# Redesigning a nanobody against an HTH domain-containing protein

The target is an HTH domain-containing protein from the Terrabacteria group.

Target sequence: MRGDRLLSILLQLQAGGRLTAPKLADRLEVSERTIHRDVEALSGAGVPVCAERGRGGRIALLDDVLFLYDRC

Starting nanobody, numbered sequentially along the chain: QVQLQESGGGLVQPGGSLRLSCAASGRTSSRDFRSWFRQAPGKEREFVAVAGWRIRITFYADSVQGRFTVSRDDAKNTVYLQMNSLKPEDTAVYYCAITPPESLSLEKAYWGQGTQVTVSS

In silico complex, binder last:
């Protein structure tokens, strides 16, 4: 179920901090493309998730809704 | 160290509504995720909905999107699942779960005992 995977991504980011798409893809046994699509879905649902641009860019949850201290 | 009590299940006709409650007691964290799952006889447990407590997000399984709504009452440390337009395929035992902030998987979640929802004429 896609919802299970989205929740698993949230758990990984909350516990592990900043992770790359390849790392998440490996842990969740899906493609990097799937991870990017899931992060977009989380962002579309209002989850304060961000991703650095480029290959190797890190994905993170922003605990503070004032994105003043954390750069995407 | 966390206890969960689901309530509000029952028998309802197709098209009807129910509201499930999940009251948490013990040591909870604002960083927990609160979620609903369900399991029909002979099937695997399936994700229904999640709410973050500190991170104010909700998302739903496609099969319930637009019919079910998660809400919360911070003072009662309780999460609710409002189920509308119920269908026979929604028949299942509904579980709530709390996933603590250090957990990497649902295997380390705290689970309630479940509440039966039956949708039948």
């Amino acid at each position: 179920m896609r919802g299970d995977r989205l929740l698993s991504i949230l758990l990984q980011l909350q516990a592990g901090g900043r992770l790359t798409a390849p790392k998440l893809a490996d842990r969740l046994e899906v493609s990097e493309r799937t991870i990017h699509r899931d992060v977009e879905a989380l962002s579309g649902a209002g989850v304060p998730v961000c991703a650095e641009r480029g290959r190797g860019g890190r994905i993170a949850l922003l605990d503070d809704v004032l994105f003043l201290y954390d750069r995407c | 160290q966390v206890q969960l009590q689901e309530s509000g299940g029952g028998l309802v006709q197709p098209g009807g509504s129910l509201r499930l409650s999940c009251a948490a007691s013990g040591r909870t964290s604002s960083r927990d995720f609160r979620s609903w799952f369900r399991q029909a006889p002979g099937k695997e447990r399936e994700f229904v909905a999640v709410a973050g407590w500190r991170i104010r997000i909700t998302f739903y399984a496609d099969s319930v999107q637009g019919r079910f709504t998660v809400s919360r009452d911070d003072a009662k440390n309780t999460v609710y699942l409002q189920m509308n337009s119920l269908k026979p395929e929604d028949t299942a035992v509904y579980y709530c779960a709390i996933t603590p902030p250090e957990s990497l998987s649902l295997e380390k979640a705290y689970w309630g005992q479940g509440t039966q929802v039956t949708v039948s004429s």

Every structure and every effect on binding described here comes from computation, not from an experiment.

## 1. Binder positions 55 and 106

Problem: What do p.Ile55Arg in CDR2 and p.Leu106Ile in CDR3 do to the starting design?

Solution: Predicted affinity increases, and this variant becomes the parent. Ile106 rests against target Leu7, which Leu106 only grazed. Arg55 finds no stable partner, giving up isoleucine's packing on target Pro48 and Leu61, but its neighbours Arg56 and Ile57 take over Pro48. Binder Asp62 gains a salt bridge to target Arg2, while binder Arg31 loses its backbone hydrogen bond to target Gln14. Neither change can be credited alone.

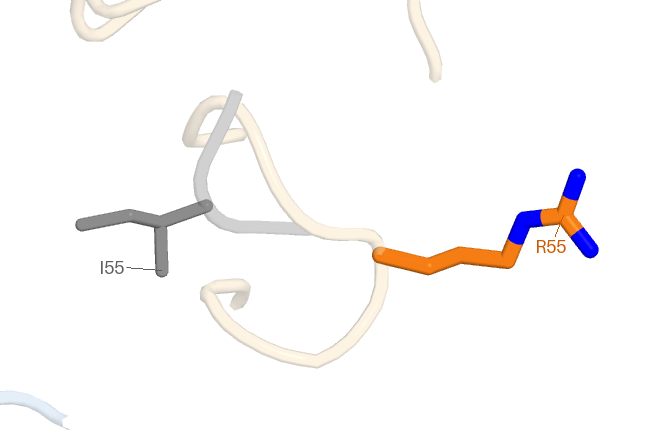
p.Ile55Arg, with the old binder laid onto the new pose and no target residue near enough to draw; close-ups show old side chains in gray, new ones in orange and target residues in blue. Dashes in these pictures mark polar contacts in a single prediction; a bond that most other predictions lack is treated as absent in the text.

## 2. Binder positions 101 and 105

Problem: How does CDR3 respond to p.Pro101Gly and p.Ser105Asn?

Solution: Predicted affinity decreases sharply, and the parent stays. Pro101 only brushed target Gln14 and Ala15, and Ser105 target Leu11. The variant cannot be placed reliably, and such faint contacts do not explain why. Trading rigid proline for flexible glycine may loosen the loop.

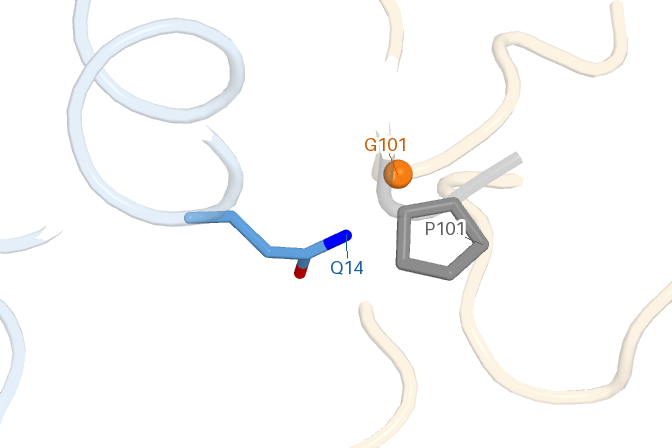
p.Pro101Gly beside target Gln14.

## 3. Binder positions 33 and 59

Problem: What happens with p.Phe33Asp in CDR1 and p.Phe59Leu in CDR2?

Solution: The pair underperforms in silico and is dropped. Phe33 covered target Leu10, Leu11 and Gln14. Asp33 keeps Leu11 and hydrogen-bonds to Gln14 but loses Leu10. Leu59 retains target Leu6 and Leu42 while releasing Leu7, Leu10 and Val47. Removing both rings and placing a charge beside leucines plausibly suits this greasy surface poorly.

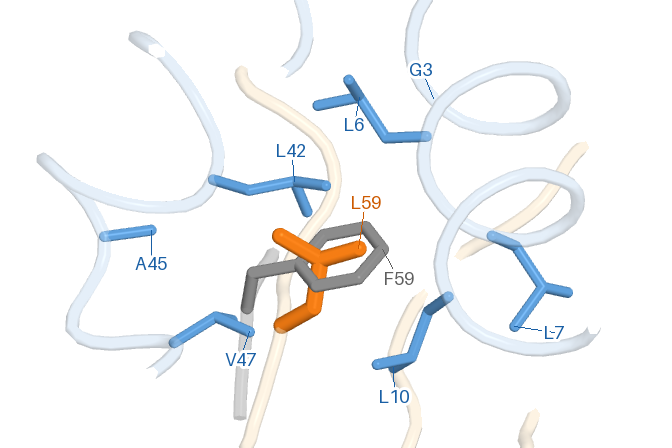
p.Phe59Leu among target Leu6, Leu7, Leu10, Leu42 and Val47.

## 4. Binder position 52

Problem: What is the effect of p.Gly52Gln in CDR2?

Solution: Predicted affinity increases greatly, making this the new parent. Glycine had no lasting contact, whereas Gln52 hydrogen-bonds to target Gln14. The binder's Arg31 backbone and Arg55 now bond to Gln14 too, and Arg55 replaces Arg56 against target Pro48. This lone change earns the credit, probably because an amide that both donates and accepts hydrogen bonds helps organize a polar network.

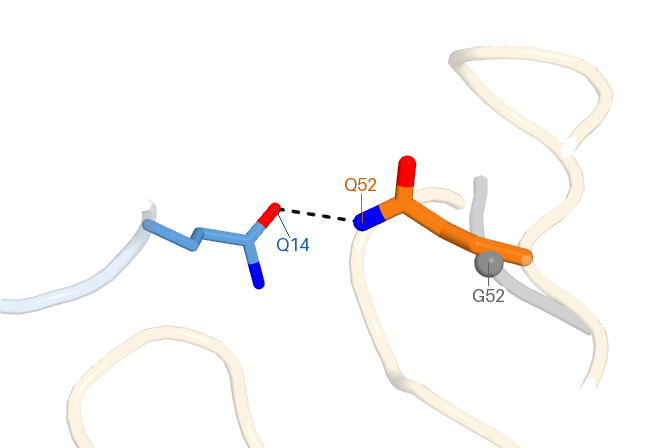
p.Gly52Gln beside target Gln14.

## 5. Binder positions 54, 59, 99 and 104

Problem: How do p.Arg54Leu, p.Phe59Leu, p.Thr99Leu and p.Leu104Asp fare together?

Solution: The set is predicted to be beneficial and becomes the parent. In CDR3, Leu99 adds target Leu7 to the Leu11 contact that threonine made, and binder Ile106 settles against target Asp4 and Leu7. Asp104 keeps the backbone hydrogen bond to target Gln12 but sheds packing on Gln12 and Ala15.

In CDR2, Leu54 gives up a salt bridge to target Asp64, and Leu59 again holds only target Leu6 and Leu42. Better hydrophobic cover of Leu7 from CDR3 may outweigh these losses, though no change is isolated.

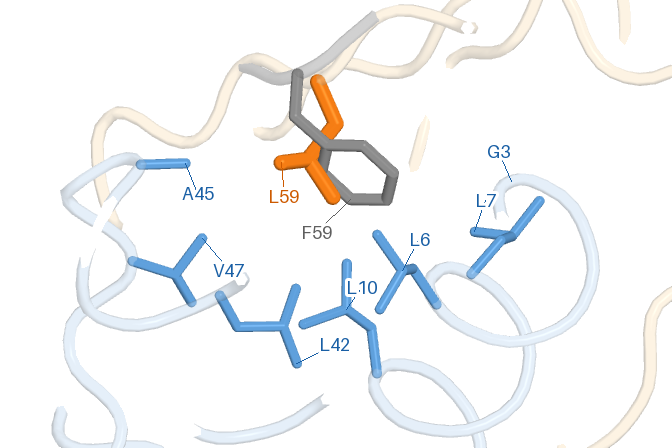
p.Phe59Leu with target Leu6, Leu7, Leu10, Leu42 and Val47.

## 6. Binder positions 33, 55, 59 and 103

Problem: What follows from p.Phe33Leu, p.Arg55Leu, p.Leu59Arg and p.Ser103Gly?

Solution: The combination is predicted to be strongly deleterious and is discarded. It yields no trustworthy pose, so only the parent offers clues. There, Arg55 hydrogen-bonds to target Gln14 and the Leu62 backbone, pairs with Asp63, and lies against Pro48 and Leu61. A leucine side chain cannot make those polar bonds. Shrinking binder Phe33 and putting a charge near target Leu6 and Leu42 may add to the cost.

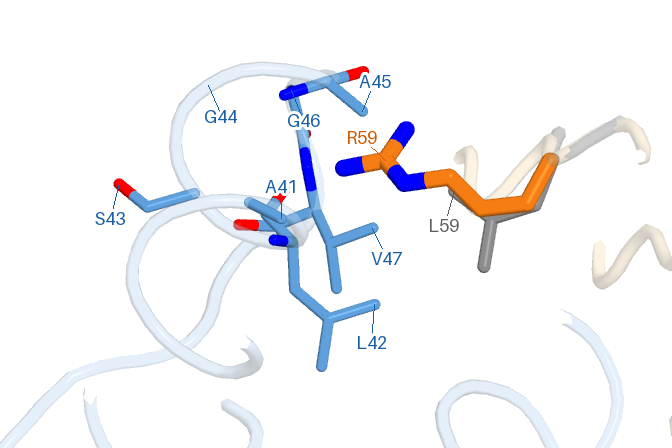
p.Leu59Arg laid onto the parent's pose, near target Leu42, Ala45 and Val47.

## 7. Binder position 57

Problem: What does p.Ile57Pro do in CDR2?

Solution: This single change underperforms badly in silico, so the parent is kept. Ile57 sat against target Leu10, Val47 and Pro48, while the proline variant has no dependable pose. Proline has less hydrophobic reach, lacks a backbone NH and restricts the chain, so it may disturb both packing and loop shape.

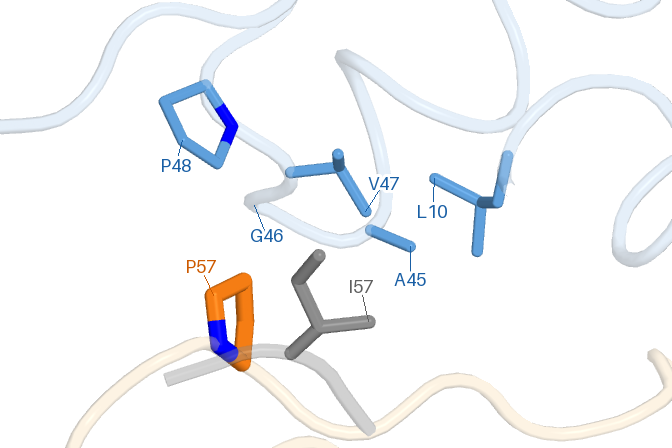
p.Ile57Pro near target Leu10, Val47 and Pro48.

## 8. Binder position 108

Problem: Does p.Lys108Ser in CDR3 make a difference?

Solution: It is predicted to be neutral and is not adopted. Neither lysine nor serine keeps in contact with the target, so the charge appears dispensable.

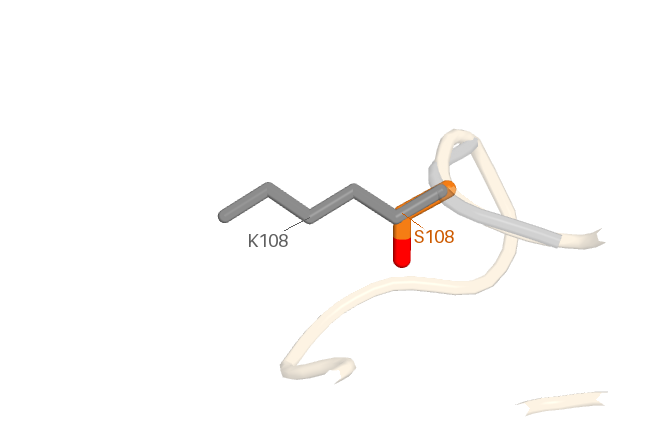
p.Lys108Ser, with no target residue near enough to draw.

## 9. Binder positions 33, 54, 55 and 106

Problem: What comes of p.Phe33His, p.Leu54Asn, p.Arg55Phe and p.Ile106Arg?

Solution: Predicted affinity decreases steeply, and the parent stands. No credible pose emerges. Histidine is more polar than the ring that covered target Leu10 and Leu11, Phe55 cannot pair with target Asp63, and Arg106 puts a charge where isoleucine met target Leu7. Any of these could contribute, whereas Leu54 had little contact to lose.

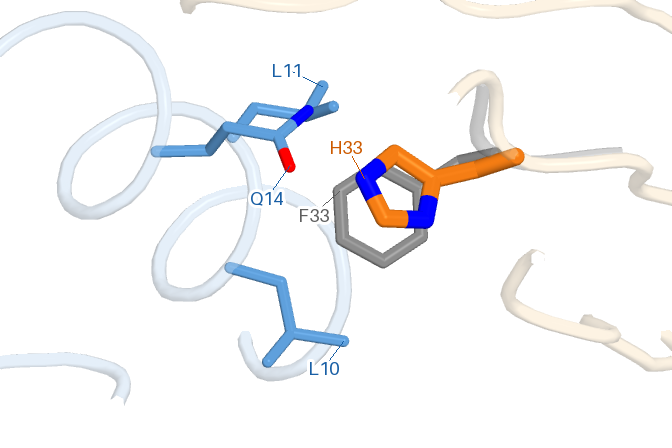
p.Phe33His laid onto the parent's pose, beside target Leu10, Leu11 and Gln14.

## 10. Binder positions 52, 55, 59 and 106

Problem: How does the design take p.Gln52Asn, p.Arg55Tyr, p.Leu59Phe and p.Ile106Leu?

Solution: It underperforms by a wide margin in silico and is set aside. Asn52, one carbon shorter, loses the hydrogen bond to target Gln14. Tyr55 lies against target Gln14, Leu61, Leu62 and Asp63 without arginine's polar bonds. Phe59 regains target Leu10 and Leu106 keeps isoleucine's partners, but binder Phe47 lets go of target Asp4. The broken polar network seems the likeliest cause.

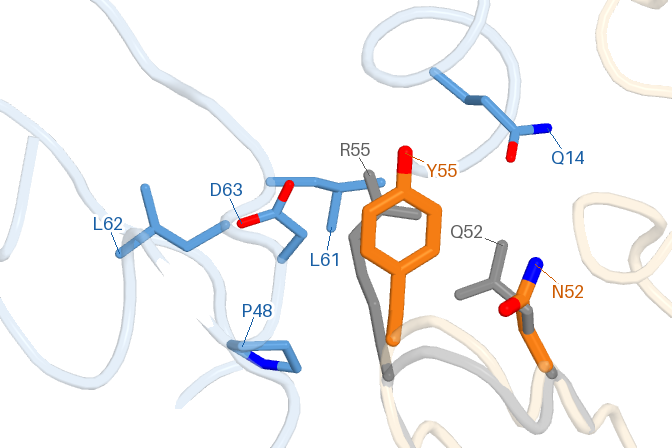
p.Arg55Tyr and p.Gln52Asn with target Gln14, Pro48, Leu61, Leu62 and Asp63.

## 11. Binder position 29

Problem: What is the outcome of p.Ser29Asp in CDR1?

Solution: Predicted affinity is essentially unchanged, and the parent remains. Neither residue engages the target. Binder Pro101 gains a contact with target Gln14, to no evident benefit.

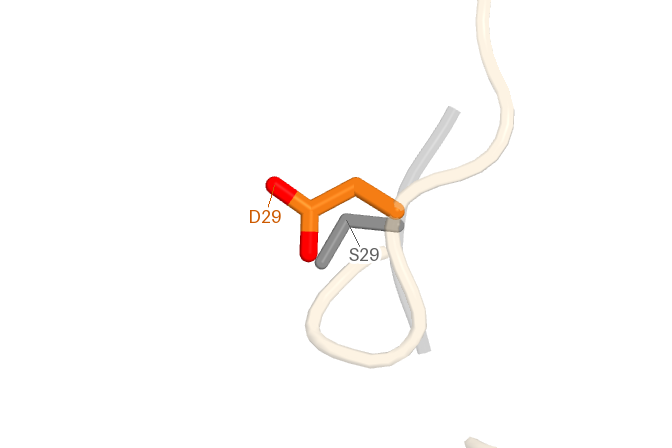
p.Ser29Asp, with no target residue in drawing range.

## 12. Binder positions 55 and 59

Problem: What happens when p.Arg55Ile accompanies p.Leu59Arg?

Solution: The pair is predicted to be highly deleterious and goes no further. Ile55 touches target Pro48, Leu61 and Asp63 but makes no polar bonds. Arg59 gains a salt bridge to target Asp4 while leaving Leu42. Binder Phe47 loses its backbone bond to that same Asp4, and binder Asp62 its bridge to target Arg2. The new ion pair apparently cannot repay these losses.

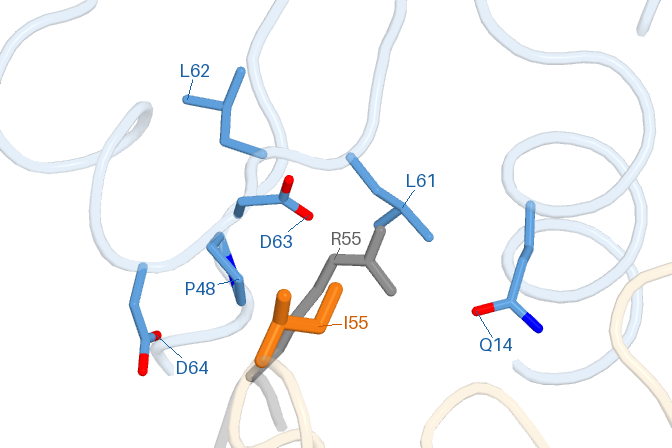
p.Arg55Ile near target Gln14, Pro48, Leu61, Leu62 and Asp63.

## 13. Binder position 103

Problem: How does p.Ser103Ala affect the design?

Solution: The change is predicted to be neutral and is left out. Both small side chains merely skim target Leu11 and Ala15, suggesting that serine's hydroxyl contributes little.

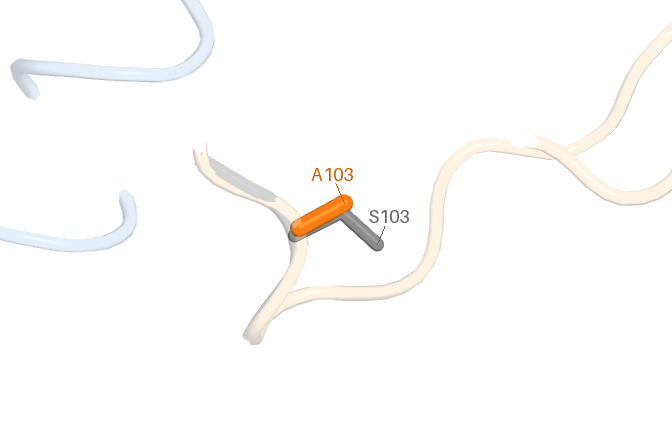
p.Ser103Ala, with no target residue close enough to show.

## 14. Binder positions 31, 99, 104 and 106

Problem: What do p.Arg31Gln, p.Leu99Thr, p.Asp104Phe and p.Ile106Lys do together?

Solution: Predicted affinity decreases, so the parent is retained. Gln31 keeps the backbone bond to target Gln14 but loses the salt bridge to Asp63. Thr99 and Lys106 both leave target Leu7. In exchange, Lys106 pairs with target Asp4, and Phe104 lies on target Gln12, Ala15 and Gly16. Those gains seem too small to offset the lost Leu7 packing and Asp63 bridge.

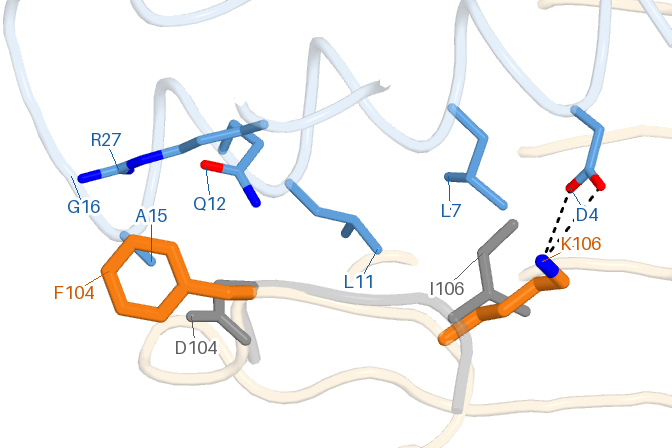
p.Asp104Phe and p.Ile106Lys with target Asp4, Leu7, Gln12, Ala15 and Gly16.

## 15. Binder positions 54, 55, 99 and 106

Problem: What results from p.Leu54Val, p.Arg55Lys, p.Leu99Ser and p.Ile106Asn?

Solution: The variant underperforms in silico and is not kept. Lys55 preserves arginine's contacts with target Leu61, Leu62 and Asp63 but misses Gln14 and Pro48. The small, polar Ser99 and Asn106 only graze the target, giving up packing on its Leu7 and Leu11. Val54 stays marginal, like leucine. Both polar and hydrophobic losses probably count.

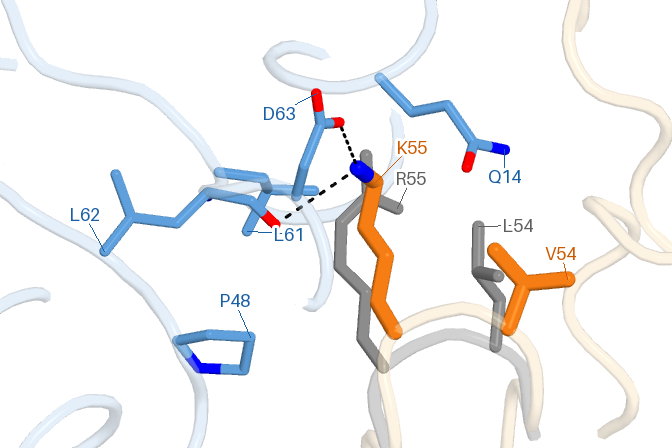
p.Arg55Lys and p.Leu54Val with target Gln14, Pro48, Leu61, Leu62 and Asp63.

## 16. Binder positions 34 and 104

Problem: What is the effect of p.Arg34Trp with p.Asp104Thr?

Solution: Predicted affinity holds about level, and the parent carries on. Position 34 has no steady partner either way. Thr104 keeps the hydrogen bond to target Gln12, which uses the binder's backbone and so needs no particular side chain.

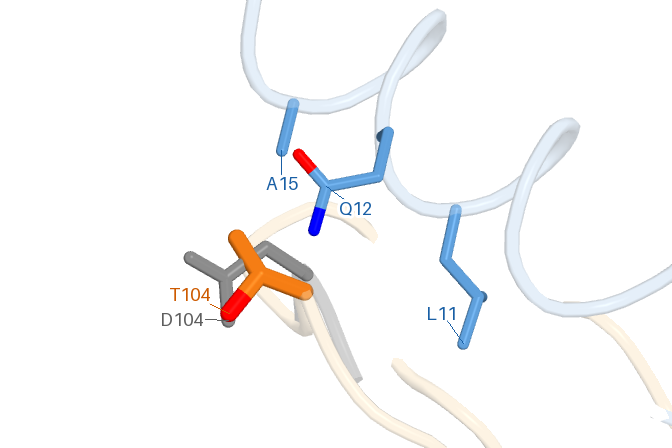
p.Asp104Thr near target Leu11, Gln12 and Ala15.

## 17. Binder positions 31 and 55

Problem: How do p.Arg31Ser and p.Arg55Thr fare?

Solution: They are predicted to be severely deleterious, and neither is carried forward. Both arginines bonded to target Gln14 and formed salt bridges with Asp63. Ser31 hardly reaches Gln14, and Thr55 only brushes target Pro48. Short hydroxyl side chains seem unable to replace arginine's length and charge.

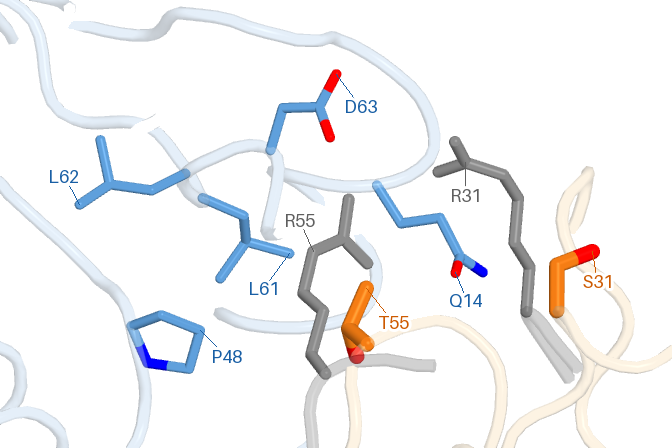
p.Arg55Thr and p.Arg31Ser with target Gln14, Pro48, Leu61, Leu62 and Asp63.

## 18. Binder positions 31, 55, 103 and 104

Problem: What happens with p.Arg31Lys, p.Arg55Lys, p.Ser103Asn and p.Asp104Gly?

Solution: Predicted affinity decreases, leaving the parent in place. Lys31 keeps the backbone bond to target Gln14 but not the bridge to Asp63. Lys55 keeps its Asp63 bridge but again misses target Gln14 and Pro48. Asn103 and Gly104 match their predecessors' contacts. Charge alone thus appears insufficient, perhaps because arginine's broad guanidinium group can serve more partners than lysine's amine.

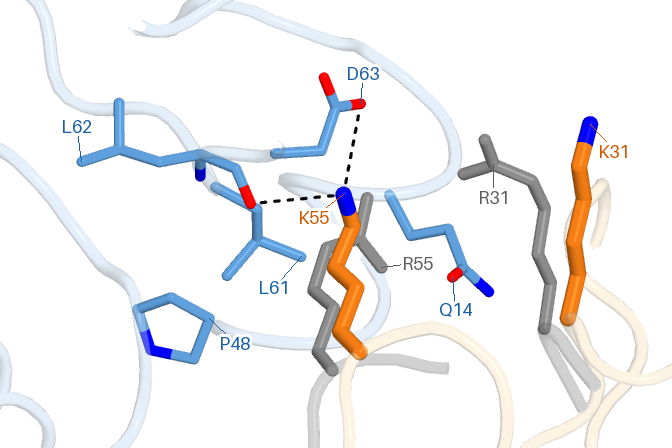
p.Arg55Lys and p.Arg31Lys with target Gln14, Pro48, Leu61, Leu62 and Asp63.

## 19. Binder positions 103 and 108

Problem: What does combining p.Ser103Ala and p.Lys108Ser do?

Solution: The pair is predicted to be neutral, as each was alone, and the parent stays. Ala103 still skims target Leu11 and Ala15, and Ser108 has no stable partner.

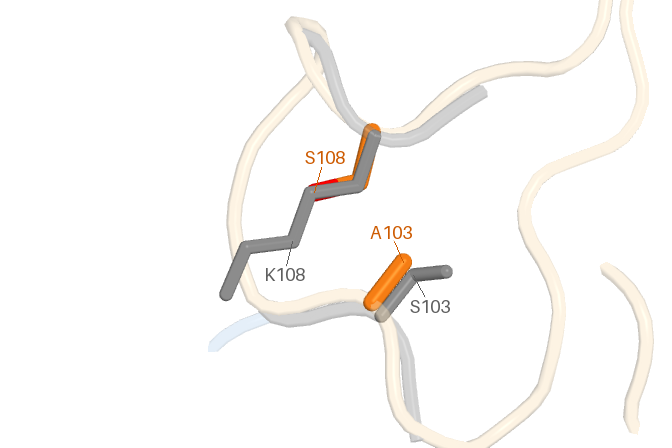
p.Ser103Ala and p.Lys108Ser, with no target residue near enough to draw.

## The final design

The best design is the one from step 5. It carries p.Gly52Gln, p.Arg54Leu, p.Ile55Arg, p.Phe59Leu, p.Thr99Leu, p.Leu104Asp and p.Leu106Ile, and it far outperforms the start in silico, with a confidently modelled interface.

Final sequence: QVQLQESGGGLVQPGGSLRLSCAASGRTSSRDFRSWFRQAPGKEREFVAVAQWLRRITLYADSVQGRFTVSRDDAKNTVYLQMNSLKPEDTAVYYCAILPPESDSIEKAYWGQGTQVTVSS

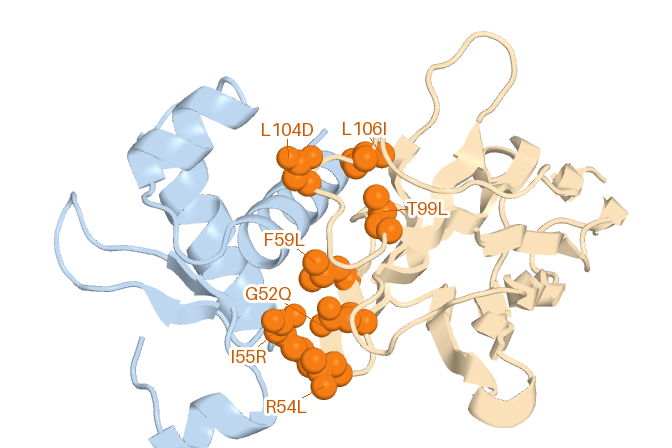
The whole final complex, with the target in pale blue, the binder in pale orange and side chains that differ from the start as orange spheres.

## What this target wants

The predictions favor a polar network around target Gln14 and Asp63. Glutamine at binder position 52 has the clearest support, since it was introduced alone. Arginines at 31 and 55 link both target residues. Every variant replacing either one lost ground, though always alongside other changes.

They also favor hydrophobic cover of the target's leucine-rich helix and the surface beside it. Binder Phe33 covers Leu10 and Leu11, Ile57 meets Leu10, Val47 and Pro48, and Leu59 meets Leu6 and Leu42. Binder Leu99 and Ile106 close around target Leu7, together with Phe37, Phe47 and Val50. Salt bridges from binder Asp62 to target Arg2 and from binder Arg56 to target Asp64 complete the modelled interface.

Binder positions 29, 34, 103 and 108 tolerate at least some substitution, and 104 keeps its backbone bond with every side chain modelled there. The predictions disfavor proline at 57 and the combined changes at 101 and 105. They also weigh against variants with polar or charged residues at 33, 59, 99 or 106, even where these gain a hydrogen bond or salt bridge.